A tryptophan on a loop near the start of the chain stands out at the site considered here, where helices display both hydrophobic and charged side chains. It belongs to the target, a lysozyme inhibitor LprI family protein from Novosphingobium.

The target sequence, possibly a single domain of that protein, is: MGPQTGNVHWGLERSECRRLSELDALLNRTYQSKMRSLSPKDRLSLRDSQRAWLAGLNESCGLGNDAKILDEATSDCFADEVRKRIAQLQQY

The starting design, a helical minibinder of 89 residues, is: NYFFFMIQILINQVQNDIQELEEEIKDIKQSGSSSKEAEKAKAFINDIMRQLKKLIKILEKKSGSEEAKELIKIVKELLEELEKLLKKL

Backbone model:
Amino acid sequence: MGPQTGNVHWGLERSECRRLSELDALLNRTYQSKMRSLSPKDRLSLRDSQRAWLAGLNESCGLGNDAKILDEATSDCFADEVRKRIAQLQQY
Amino acid sequence: NYFFFMIQILINQVQNDIQELEEEIKDIKQSGSSSKEAEKAKAFINDIMRQLKKLIKILEKKSGSEEAKELIKIVKELLEELEKLLKKL
């Protein structure tokens, strides 16, 4: 995992931690790039959409704020949802 | 732990929100915009702060983890930044 720890992420293989970190970085670059291209009014709409998407991700993959022990299927859930959102943001 | 990864996604989004809020507040003050725009910004900031405060409580239940301790520190810093923005409104 990148600059946050410099060490292996808790409960994750190093390669899986790198995969998820790369997807997160791509998500944020895609979001920021889209925000810069939009009018101020459309930026507010995208911001609301991104927060709604994050709430849905938490419900679908993260089990809300009372997180349980997660497994490999949850990791794939996060990766799939992040990839879908990146594609959606590119079309926004 | 995938739980902490999901929290990292949320933290990054809050950082994006703070950057956009800084520009929104400048626009409100410069344009002489109505108090309704300021109140909408305040409501948004308060919603984020409520979410972050709930997150801190969850992370404190896991505070034996070094990652949870680091995330609590980051989230508390985000709360301080949001409080500063709220005071500007």

All structures and effects on binding are computed, not measured. Each trial mutates the running best, initially the starting design, and is compared with it.

What verdict would you give Q13Y+E24I for binding the target? Very unfavourable; predicted binding falls sharply, and the starting design stays. In the binder's first helix, Gln13 hydrogen-bonds to target Tyr31, and Glu24 forms a salt bridge with target Arg47. Tyrosine is bulkier than glutamine and isoleucine has no charge, so either could be responsible, but the variant cannot be placed reliably on the target.

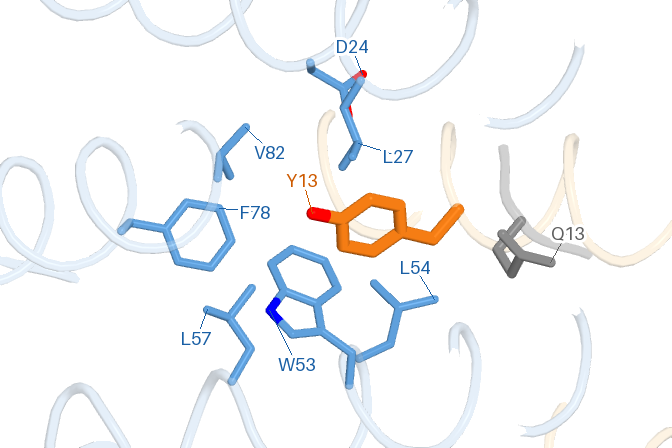
Q13Y with target Leu27, Trp53 and Leu54, showing the old side chain in gray, the new one in orange and target residues in blue. The close-ups each come from a single predicted structure, whose polar contacts are dashed; some don't hold up in repeat predictions, and the text doesn't count them.

If we swap in Q51L+K61H, does the binder hold onto the target any differently? Not really; the predicted hold is much the same, and neither mutation is kept. In the binder's second helix, position 51 trades a hydrogen bond to target Arg51 for packing against target Asn58, while His61 reaches target Lys68 where lysine had no stable partner. The binder shifts, and its gains and losses may simply cancel.

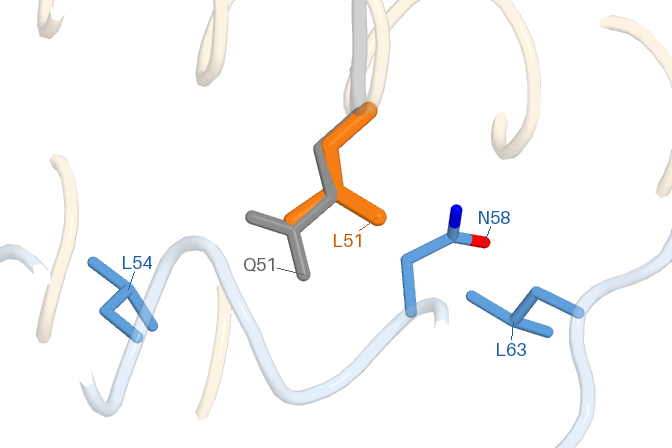
Q51L with target Leu54, Asn58 and Leu63, the old binder superimposed on the new pose.

Does the F5A variant gain or lose affinity for the target? It is predicted to lose affinity and is dropped. Phe5, early in the binder's first helix, lies against target Leu20, Asp24 and Phe78. Alanine's methyl group probably cannot cover that patch, though the variant yields no dependable pose to confirm this.

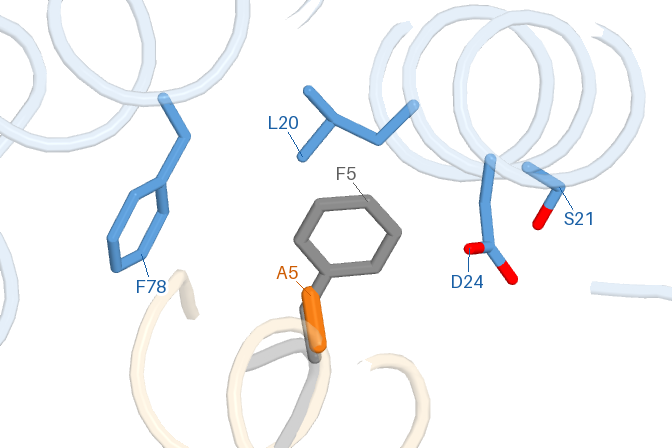
F5A superimposed on the earlier design's pose, with target Leu20, Asp24 and Phe78.

How would you judge F3Q for binding? Favourable; predicted binding goes up, and this becomes the running best. In the binder's opening loop, Phe3 only grazes target Leu70, whereas Gln3 rests against target Ala67. A flexible polar side chain may suit this target loop better than a large ring with little to bury itself against. The gain comes even though binder Tyr2 loses contact with target Leu20 and Ser75.

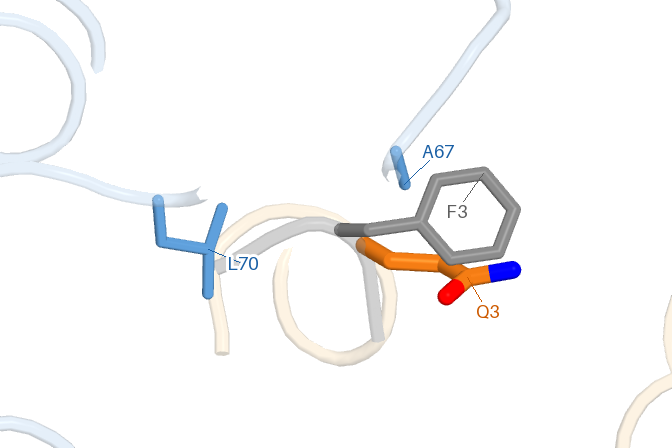
F3Q with target Ala67 and Leu70.

With F5I swapped in, does the binder's hold change? Yes, it weakens in the model, so Phe5 stays. In the running best this ring touches target Leu20, Phe78 and Val82. Isoleucine keeps Leu20 and picks up target Leu12, but leaves the other two. A shorter, branched side chain seems a poor substitute for a flat ring beside another aromatic residue.

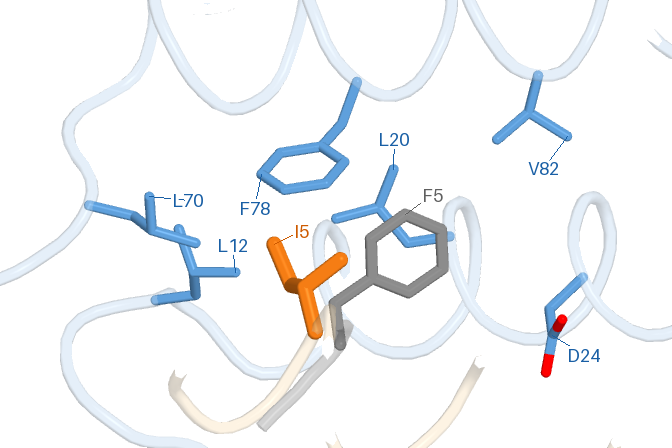
F5I with target Leu12, Leu20, Phe78 and Val82.

Is affinity gained or lost with I9M? It is gained, by prediction, and the mutation joins F3Q in the running best. Ile9, in the binder's first helix, touches target Asp24 and Leu54, while Met9 settles against target Trp53, Leu54 and Leu57. Its longer, unbranched chain plausibly reaches further into this hydrophobic patch. Binder Glu20 also gains a hydrogen bond to target Tyr31.

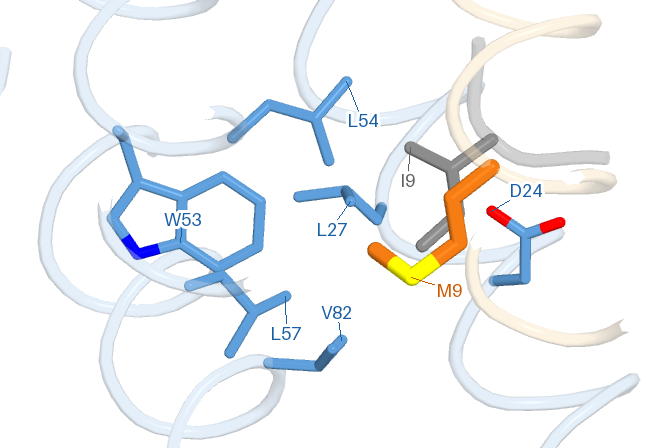
I9M with target Asp24, Trp53, Leu54 and Leu57.

What is your verdict on M9F? Strongly unfavourable; computed binding drops a long way, and Met9 is retained. The ring still meets target Leu54 and Leu57, but exchanges target Trp53 for Asp24 and Phe78. The binder shifts, and although its Gln13 gains a hydrogen bond to target Asn28, its Phe5, Met6 and Leu10 each lose a contact. A rigid ring may fit here only by displacing the helix.

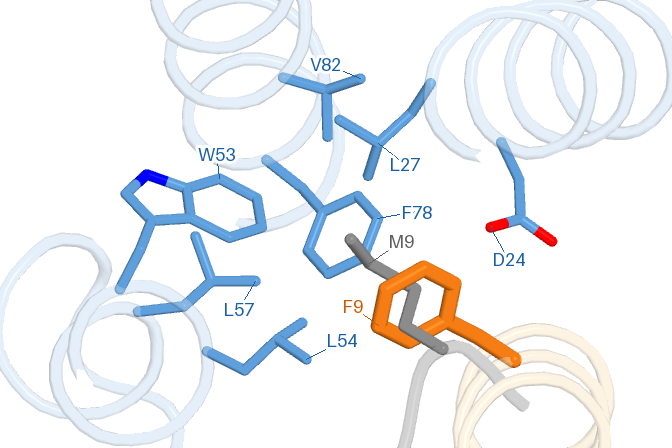
M9F with target Asp24, Trp53, Leu54, Leu57 and Phe78.

Does the binder hold on any differently with F5Y? Yes, its predicted hold is far weaker, and the mutation is discarded. Binder Tyr5 still touches target Leu20 and Phe78, and even hydrogen-bonds to the Leu20 backbone. However, it leaves target Asp24, and binder Phe4 loses target Trp10. Taking a hydroxyl out of water and fitting it into this patch may cost more than the new bond repays.

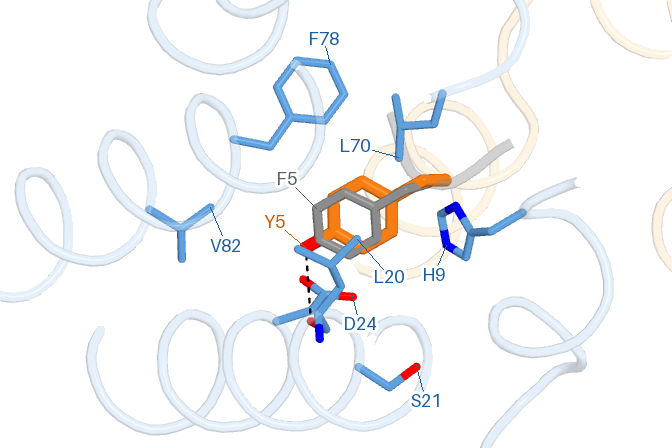
F5Y with target Leu20, Asp24 and Phe78.

Would Q13R+E24T gain or lose affinity? It loses a great deal of predicted affinity, and the running best stands. Before the change, binder Gln13 lies against target Leu54 and binder Glu24 pairs with target Arg47. The mutations add a positive charge and remove a negative one opposite an arginine-bearing helix, which could be unfavourable. With no trustworthy pose and two simultaneous changes, that remains an inference.

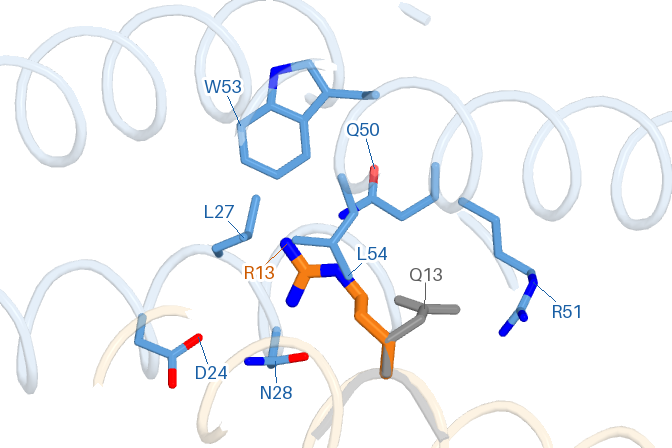
Q13R superimposed on the earlier design's pose, with target Asn28, Gln50, Arg51 and Leu54.

What verdict does V14T+S65D deserve? Very favourable; predicted binding rises sharply, and both mutations enter the running best. Neither original residue has a stable target contact. Now Thr14, in the binder's first helix, brushes target Arg51, and Asp65, in the loop before its third helix, forms a salt bridge with target Lys68. Binder Phe4 also gains packing against target Ala67 and Lys68, plus a hydrogen bond between its backbone and that of Ala67. Securing this target loop is a plausible explanation, but neither mutation is tested alone.

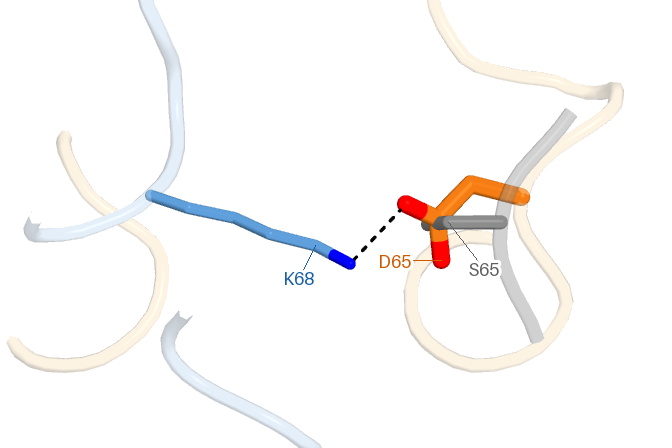
S65D with target Lys68.

If we introduce F5L, is the target held any differently? Yes, less well according to the model, so the mutation is left behind. Binder Phe5 now spans target Trp10, Leu20, Asp24, Ile69 and Phe78, of which leucine reaches only Leu20 and Phe78. As with isoleucine, being hydrophobic appears insufficient without the breadth of the ring.

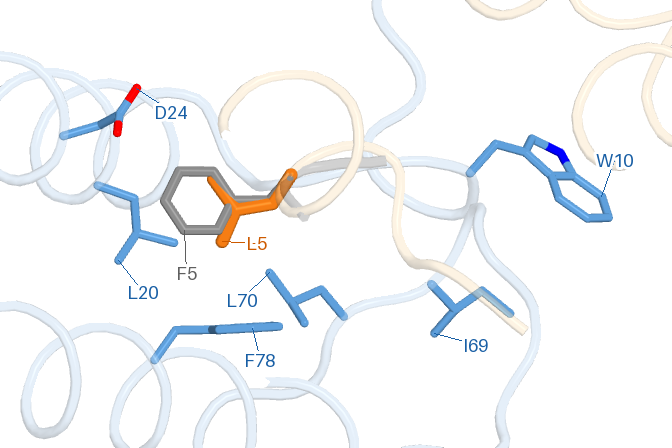
F5L with target Trp10, Leu20, Asp24, Ile69 and Phe78.

Does Q3Y raise or lower affinity for the target? It lowers predicted affinity, and Gln3 remains. The binder's glutamine fits against target Gly62, Ala67 and Ile69, whereas tyrosine merely skims the last two. Binder Met6 also loses target Leu54, and binder Glu67 loses target His9. Together with the earlier phenylalanine, this suggests that rings fit poorly against this loop.

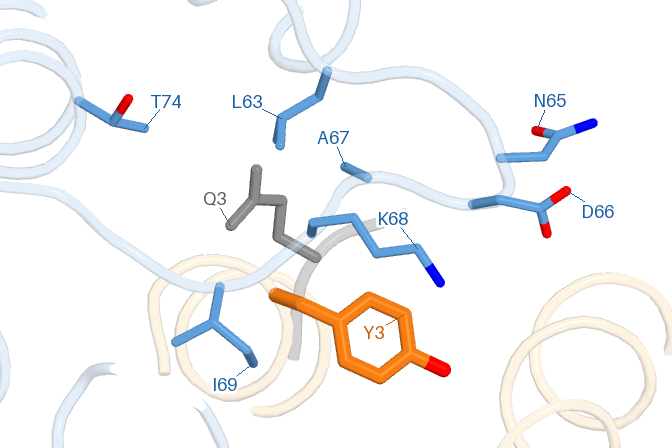
Q3Y with target Asp66, Ala67, Lys68 and Ile69.

How would you rate F4Y+N12Q for binding? Unfavourable; modelled binding goes down, and the pair is set aside. In the binder's first helix, Tyr4 preserves the contacts with target Ala67 and Lys68 but loses target Trp10. Binder Asn12 hydrogen-bonds to target Asp24, while the longer Gln12 leans on target Asn28 instead. Either loss could outweigh the new contacts that binder Gln3 makes with target Asp66 and Phe78.

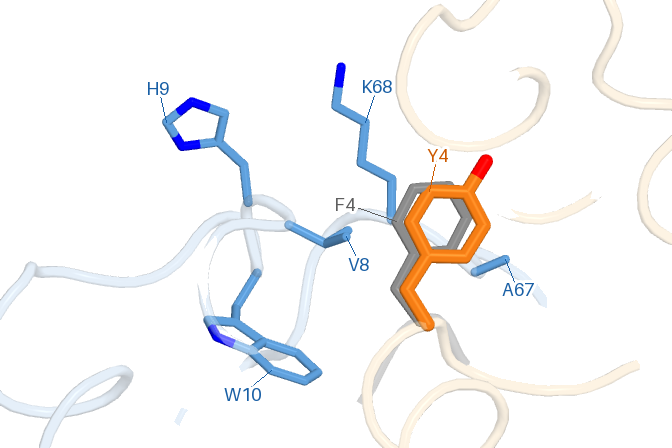
F4Y with target Trp10, Ala67 and Lys68.

Does swapping in L10E alter the binder's grip? Yes, the predicted grip loosens, so Leu10 stays in the binder's first helix. Glutamate still touches target Leu54 and adds a salt bridge with target Arg51. Yet the pose moves: binder Phe4 loses its packing and backbone bond with target Ala67, and binder Asn1 loses its bond to target Asn58. The new charge pair seems to come at the expense of the wider fit.

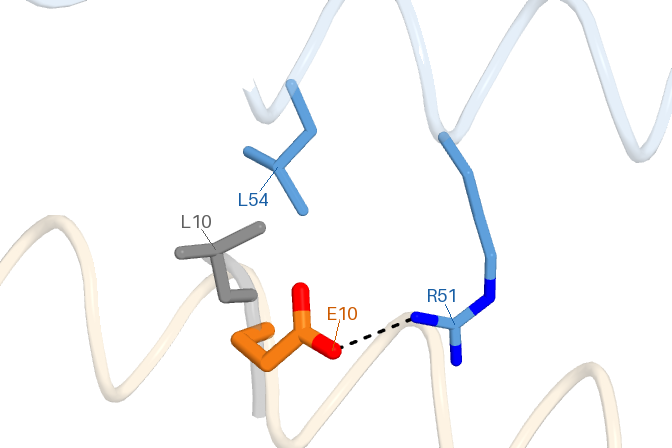
L10E with target Arg51 and Leu54.

Does the I48V variant gain affinity or lose it? Neither; computed affinity is about level, and Ile48 is kept. Both side chains reach target Arg51 from the binder's second helix, so the extra carbon apparently matters little. Elsewhere, binder Asp17 gains contact with target Arg47, while binder Phe4 loses target Trp10.

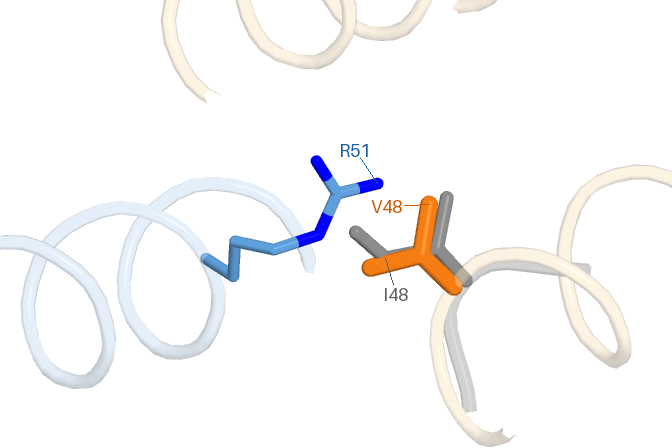
I48V with target Arg51.

What verdict would you reach on F5W+N12Q? Strongly unfavourable; predicted binding falls steeply, and neither mutation is adopted. Binder Trp5 keeps target Leu20, Asp24 and Phe78 and adds Ser21, but gives up target Trp10 and Ile69. Binder Gln12 again lacks the hydrogen bond to target Asp24. The larger ring may be an awkward fit, although its effect cannot be separated from that of N12Q.

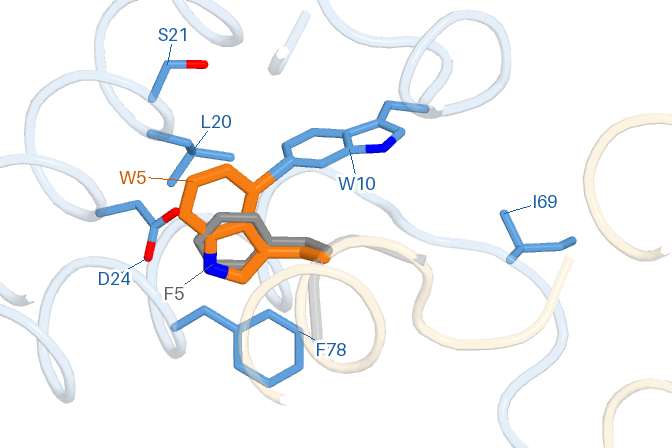
F5W with target Trp10, Leu20, Ser21, Ile69 and Phe78.

If we swap in L21K, does the binder hold on any differently? Yes, far less well in the prediction, and the running best is unchanged. Leu21, in the binder's first helix, makes only glancing contact with target Arg47. Lysine puts a positive charge beside that arginine, so repulsion is a likely cause. Binder Tyr2 also loses contact with target Asn58.

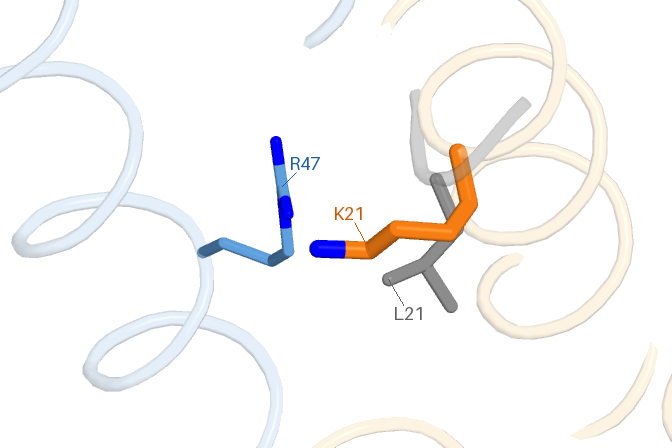
L21K with target Arg47.

The best design overall carries F3Q+I9M+V14T+S65D. It is predicted to bind far better than the start, with a confidently modelled interface, and its sequence is: NYQFFMIQMLINQTQNDIQELEEEIKDIKQSGSSSKEAEKAKAFINDIMRQLKKLIKILEKKSGDEEAKELIKIVKELLEELEKLLKKL

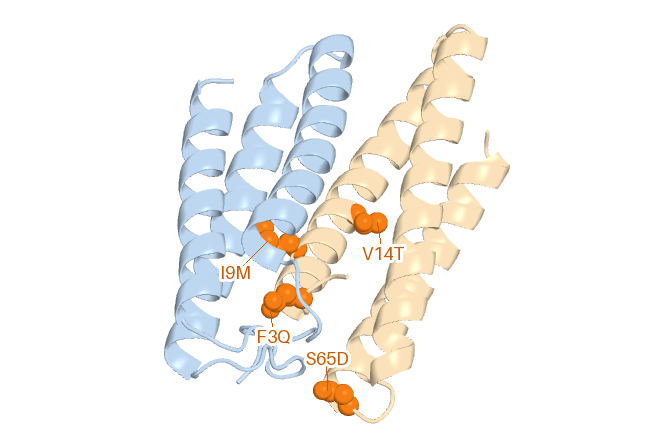
The whole final complex, with the target pale blue, the binder pale orange and side chains that differ from the start as orange spheres.

Against this target, the predictions favour a first helix with closely fitted hydrophobic side chains. At binder position 5, facing target Trp10, Leu20 and Phe78, phenylalanine outperforms alanine, isoleucine, leucine and tyrosine. At position 9, facing target Trp53, Leu54 and Leu57, flexible methionine does better than isoleucine or phenylalanine, and neighbouring position 10 prefers leucine to glutamate.

Around that core, they favour engaging the target's loop from Ala67 to Ile69 with binder Gln3, Phe4 and Asp65, the last tested only together with Thr14. Binder Asn12 and Gln13 supply hydrogen bonds to target Asp24 and Tyr31, and binder Asp17 and Glu24 pair with target Arg51 and Arg47, though none of these contributions is isolated. The predictions argue against aromatic rings at binder positions 3 and 9, positive charge near target Arg47, and new polar contacts that cost the surrounding packing.